A leucine on a loop of the target, a DUF1433 domain-containing protein from Staphylococcus, offered a hydrophobic foothold to two helices of a 93-residue minibinder. All structures and outcomes here were computed, and none came from a binding experiment.

Target sequence: MKHDEKQKESIIIYMKYNVKDYKEIKFEEHKENSLDGFVITGFINNDKTNTFSAHMWSEDDYQFEYLSTYSGYIAKNMPENPKSVSEIKKEQSNKEDKKKDD

Starting binder: MVIFLKAKNKEEFVKGFKFLKKQIKDVESVKFDLENGTLEIESDGKFFIFRFEGVVDKEIIENALEYLKHKVKKGNKEVRDELDEALKKLKEQ

Here is the predicted structure of the unmutated complex.
């Protein structure tokens, strides 16, 4: 997928904000989803058992917002109410107290 | 309200599931029976009963279950665990 880099950036933002022990990420595969959209897979913290599958669905305009598929290790370090990428970006923009026109 | 969907092959499954995707909001319950080819979903006070027959690729069924998992309301561990078990069983086949 030609725009994977934008979604990979969003996945990193999500992991960094929500997963307590997040250190680093490695992306493995881009897979087309037979029903809709695509999947980016990988693992975190240099441990191939700490896997995730990030789905980009057409109803989300193929934007990664929320991770639903991940290993038990990631689940253990995930809060009960993780924030979506959009929520994280809004929160960080407000905290910096800067406004962009338009 | 109950919505019935049927699929006789892979192509009809994809079309039927795409219709179902447009109707689903928060998934409140799921019952998956691979042996009998049925998928029952409760969402937003509606029930969807999807019967599929014939050969449907394992990957397509996996992607359908992953979509439903994506739509499970946060905090509903029971439904998420049921979907994880269904995915595990499917991958063992």
């Amino acid at each position: 997928m030609k725009h994977d880099e934008k979604q990979k950036e969003s996945i990193i933002i999500y992991m960094k904000y929500n997963v307590k022990d997040y250190k680093e990420i490695k992306f493995e595969e881009h897979k087309e989803n037979s029903l809709d959209g695509f999947v980016i897979t990988g693992f975190i913290n240099n441990d191939k058992t700490n896997t995730f599958s990030a789905h980009m669905w057409s109803e989300d305009d193929y934007q990664f917002e929320y991770l639903s598929t991940y290993s038990g290790y990631i689940a253990k370090n995930m809060p009960e109410n993780p924030k979506s990428v959009s929520e994280i970006k809004k929160e960080q923009s407000n905290k910096e107290d800067k406004k962009k026109d338009d | 309200m109950v919505i019935f969907l049927k699929a006789k092959n892979k192509e009809e499954f994809v079309k039927g599931f795409k219709f179902l995707k447009k109707q689903i909001k928060d998934v409140e319950s799921v019952k998956f029976d691979l042996e009998n080819g049925t998928l029952e979903i409760e969402s937003d006070g509606k029930f969807f009963i999807f019967r599929f027959e014939g050969v449907v690729d394992k990957e397509i069924i996996e992607n359908a279950l992953e979509y439903l998992k994506h739509k499970v309301k946060k905090g509903n561990k029971e439904v998420r665990d049921e979907l994880d078990e269904a995915l595990k069983k499917l991958k063992e086949q």

That leucine, Leu35, lay against the binder's Val14, Phe17 and Lys18 in the first helix and Ile60 and Asn63 in the second. The second helix continued past the target's His55, Trp57 and acidic Glu59 and Asp60. Each variant carried one replacement and was compared with the incumbent, the best design so far.

The first variant had alanine in place of the binder's Phe17, which rested on the target's Leu35. It matched the incumbent in silico. Alanine still reached Leu35, while the binder's Val14 lost that contact and its Ile60 met the target's Ser34. The aromatic ring seemed dispensable here.

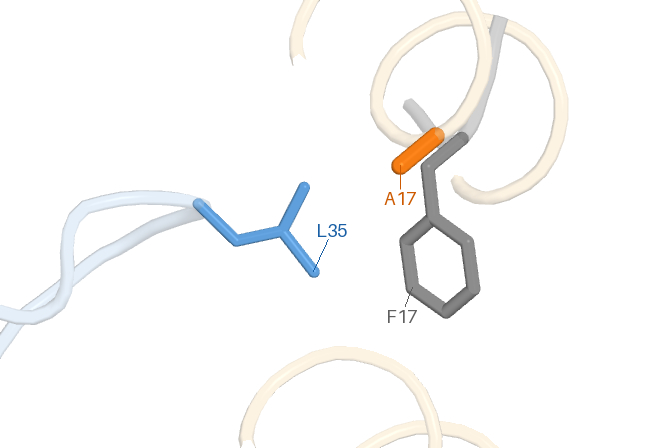
Alanine in place of Phe17 near the target's Leu35, with the old side chain gray, the new one orange and target residues blue. These views use one predicted model apiece and draw its polar contacts as dashes; the discussion ignores those that don't recur across predictions.

Methionine in place of the binder's Glu59, which only grazed the target's Glu32 from the second helix, made no appreciable difference. It brushed the target's Lys31 instead. Removing an acid near another acid can relieve repulsion, but this position was probably too peripheral.

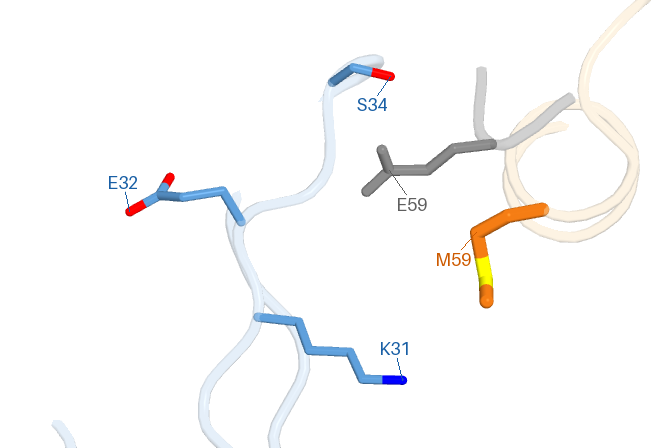
Methionine in place of binder Glu59, with the target's Lys31, Glu32 and Ser34.

Next came tryptophan in place of the binder's Tyr67, which lay against the target's Trp57 and Glu59 and hydrogen-bonded to the latter. The variant performed on a par with the incumbent. Tryptophan kept these contacts, plausibly because it also combines an aromatic face with a hydrogen-bond donor.

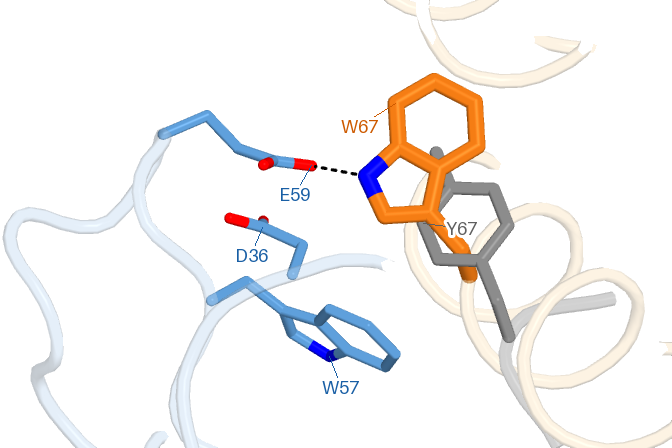
Tryptophan in place of Tyr67, with the target's Asp36, Trp57 and Glu59.

Histidine in place of Phe17, the binder's ring against the target's Leu35, also came out level. The more polar ring retained that contact, and the binder's Ile60 again met the target's Ser34. Like alanine, histidine suggested that phenylalanine was not essential.

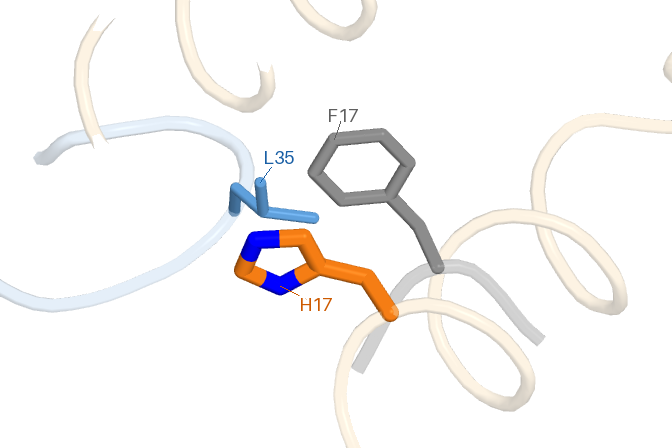
Histidine in place of Phe17, beside the target's Leu35.

Another variant had isoleucine in place of the binder's Phe13, a first-helix residue with no lasting hold on the target. Performance was unchanged. Isoleucine made no persistent contact either, so the interface presumably felt little of the exchange.

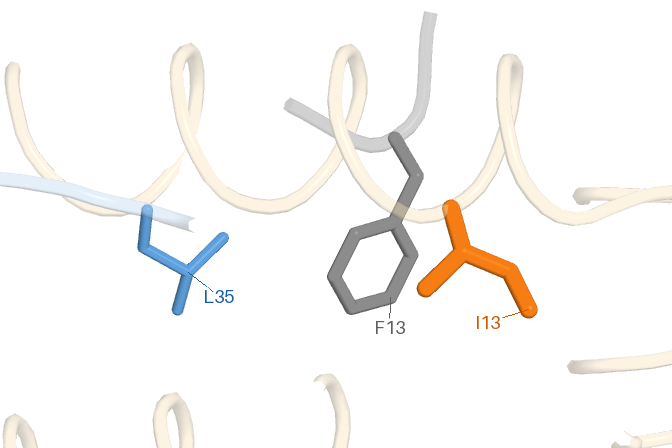
Isoleucine in place of Phe13, with the target's Leu35.

Leucine in place of the binder's Lys69, which skimmed the target's Ser68 and Thr69 from the second helix, tied with the incumbent. Leucine settled against Ser68, and the binder's Ile60 touched the target's Ser34. Trading the charge for a bulky hydrophobic group evidently offered no net benefit.

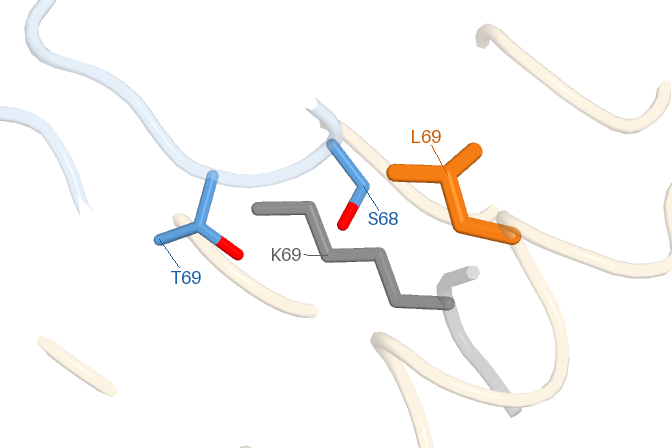
Leucine in place of Lys69, with the target's Ser68 and Thr69.

With glutamine in place of the binder's Ile60, which leaned on the target's Leu35, the design held even. Glutamine only brushed the target's Ser34 and Leu35, but the binder's Phe13 now reached Leu35, perhaps compensating.

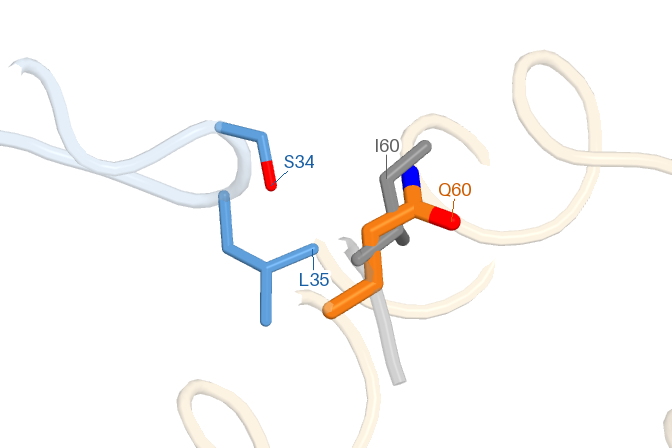
Glutamine in place of Ile60, with the target's Ser34 and Leu35.

Methionine was then tried in place of Lys74, a binder loop residue that touched the target's Tyr66 and hydrogen-bonded to the backbone of its Pro82. The result was a draw. Methionine kept the Tyr66 contact but could not donate the hydrogen bond. The binder's His70 gained packing and hydrogen bonds with Tyr66, while its Lys21 stopped packing against the target's Asp36, so gains and losses may have cancelled.

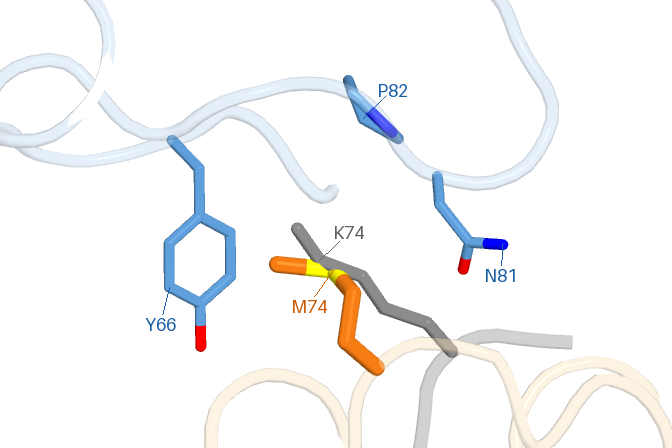
Methionine in place of Lys74, with the target's Tyr66, Asn81 and Pro82.

Glutamate in place of Met1, at the binder's amino terminus and clear of the target, left performance where it was. The new acid also found no partner, and was probably too remote to matter.

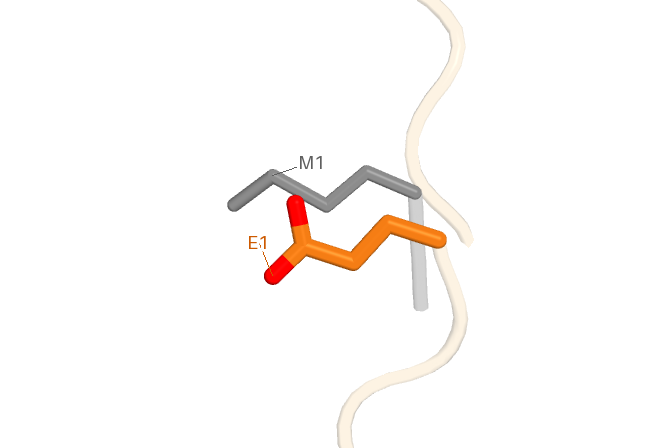
Glutamate in place of Met1, with no target residue near enough to show.

Valine in place of the binder's Ile60, a neighbor of the target's Leu35, likewise kept pace with the incumbent. The shorter side chain only grazed the target's Ser34 and Leu35. Together with glutamine, it implied that close packing from this position was optional.

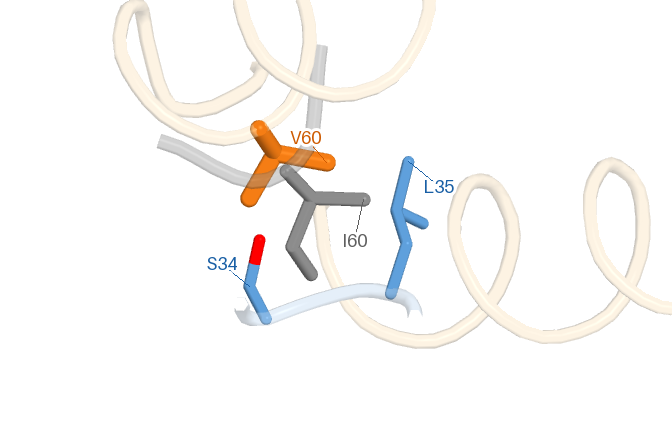
Valine in place of Ile60, with the target's Ser34 and Leu35.

The next replacement was aspartate in place of the binder's Glu66, a second-helix residue that lay against the target's His55 and hydrogen-bonded to its Thr69. The variant was comparable in silico. Aspartate preserved these interactions, suggesting that either length of acid could serve.

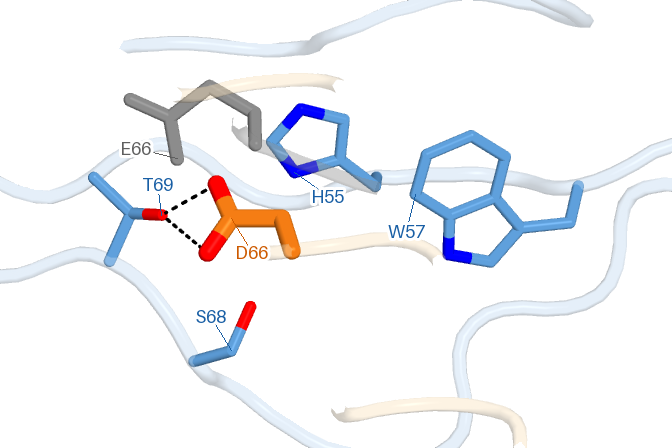
Aspartate in place of Glu66, with the target's His55, Trp57, Ser68 and Thr69.

Tyrosine in place of that same Glu66, with its links to the target's His55 and Thr69, neither outperformed nor underperformed the incumbent. The ring gave up those partners for the target's Ser68. The binder's His70 gained hydrogen bonds to the target's Tyr66, and its Ile60 met the target's Ser34, possibly offsetting the loss.

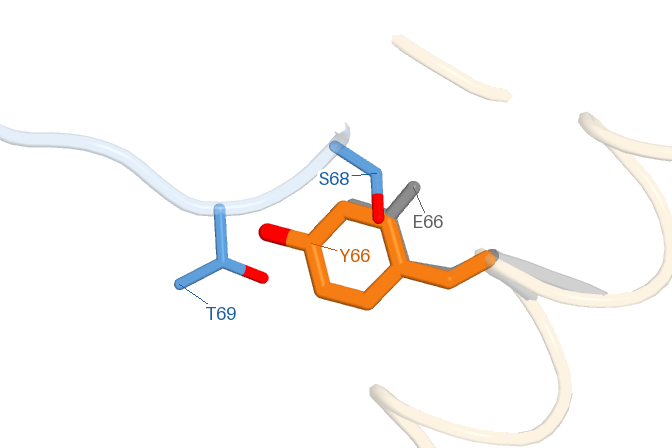
Tyrosine in place of Glu66, with the old binder overlaid on the new pose and the target's Ser68 and Thr69 shown.

Alanine in place of the binder's Lys69, which lightly touched the target's Ser68 and Thr69, outperformed the starting design by a wide margin in silico and became the incumbent. Alanine sat against Ser68. The binder's Glu66 now packed against the target's Thr69, its His70 formed a backbone hydrogen bond with the target's Tyr66, and its Lys21 gained a salt bridge to the target's Glu59. Leucine had also removed the charge and reached Ser68 without benefit, so small size was the likelier cause: a methyl group may have let the helix seat more closely.

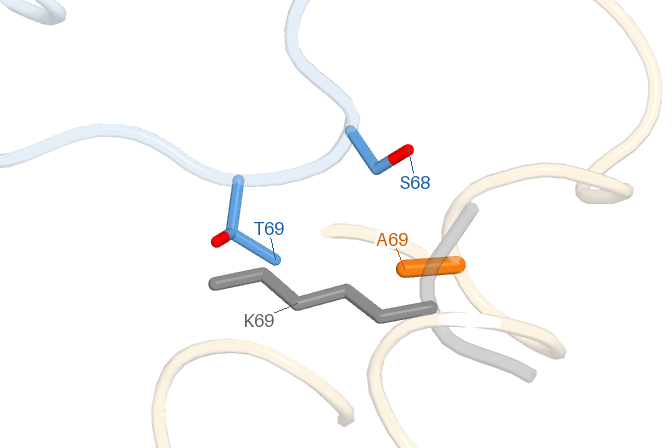
Alanine in place of Lys69, with the target's Ser68 and Thr69.

With Ala69 carried forward, the next variant had lysine in place of Glu53, a binder loop residue lacking any regular target contact. It underperformed in silico. Lysine found no partner either, yet the binder's Val14 lost the target's Leu35, and the bridge from its Lys21 to the target's Glu59 disappeared. The charge reversal may have acted indirectly; the contacts did not reveal how.

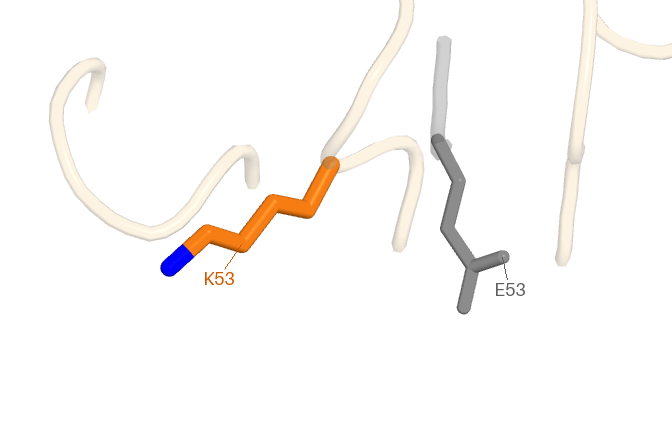
Lysine in place of Glu53, with no target residue near enough to show.

Leucine in place of the binder's Phe17, still resting on the target's Leu35, underperformed the incumbent. Leucine kept that contact, but the binder's Val14 and Ile60 both lost theirs. Its branched shape may have disturbed the cluster. Simple loss of the ring was a poor explanation, since alanine had been tolerated, although that was before Ala69 was present.

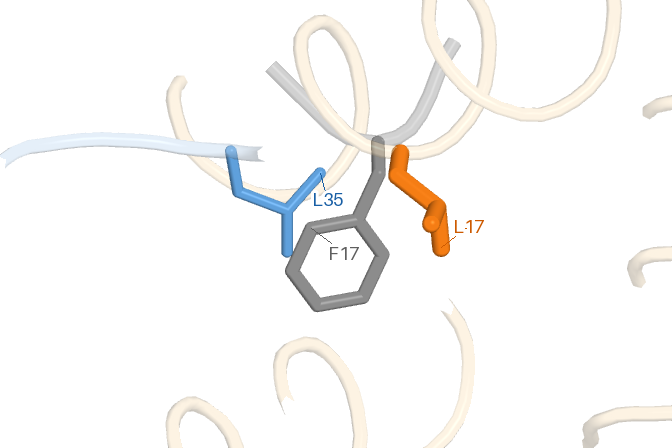
Leucine in place of Phe17, beside the target's Leu35.

Then came arginine in place of the binder's Lys71, which formed a salt bridge from the second helix to the target's Glu59. This variant underperformed in silico. Arginine kept the bridge and added packing against Glu59, but the binder's Lys21 lost its bridge to that acid. The broader guanidinium group may have crowded out the other lysine.

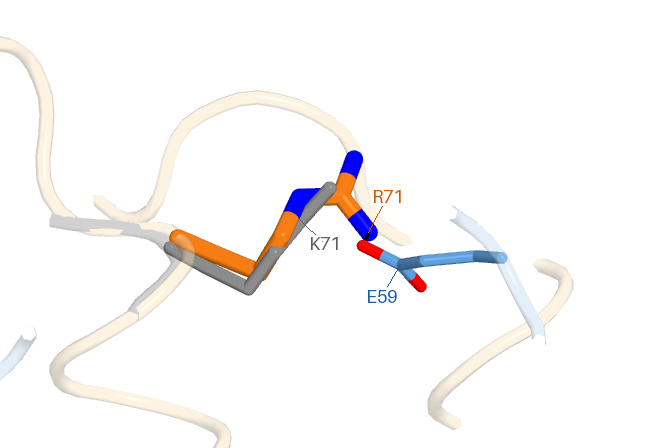
Arginine in place of Lys71, with the target's Glu59.

Isoleucine was tried in place of the binder's Glu66, which now lay against the target's His55 and Thr69 and hydrogen-bonded to the threonine. It outperformed the incumbent in silico and was retained. Isoleucine gave up the hydrogen bond but kept both neighbors and reached the target's Trp57. The binder's His70 took over from Ala69 in packing against the target's Ser68. A compact hydrophobic group probably suited these ring surfaces better than an acid or a bulky tyrosine, though aspartate and tyrosine had been tested only alongside Lys69.

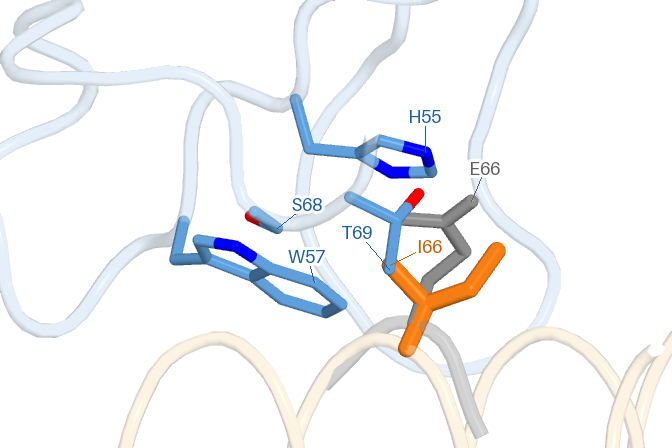
Isoleucine in place of Glu66, with the target's His55, Trp57, Ser68 and Thr69.

The best design overall combined alanine in place of Lys69 with isoleucine in place of Glu66. It far outperformed the start in silico, and its interface was predicted with confidence.

Final binder: MVIFLKAKNKEEFVKGFKFLKKQIKDVESVKFDLENGTLEIESDGKFFIFRFEGVVDKEIIENALIYLAHKVKKGNKEVRDELDEALKKLKEQ

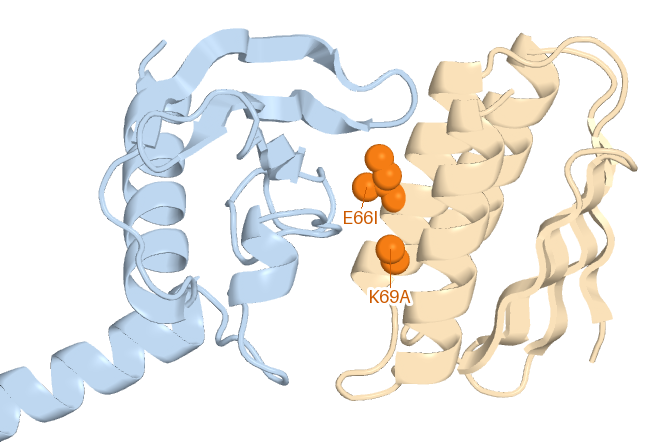
The final complex, with the target pale blue, the binder pale orange and the side chains that differ from the start as orange spheres.

The predictions favored a binder that surrounded the target's Leu35 with Val14, Phe17 and Ile60, while Asn63 hydrogen-bonded to the target's Asn33 and Ser34. Along the second helix, they favored a very small side chain at binder position 69, a compact hydrophobic one at 66 and an aromatic hydrogen-bond donor at 67, the latter two meeting the target's Trp57. The binder's His70 also touched Trp57 and hydrogen-bonded to the target's Asp60, Tyr66 and Ser68, with the binder's Arg80 bonding to the Ser68 backbone.

The target's acids were met by binder lysines: Lys21 paired with Asp36 and Glu59, Lys71 with Glu59, and Lys74 with Glu87. The predictions argued against long or bulky side chains at binder position 69 and, once alanine was there, against leucine at 17, arginine at 71 and lysine at 53.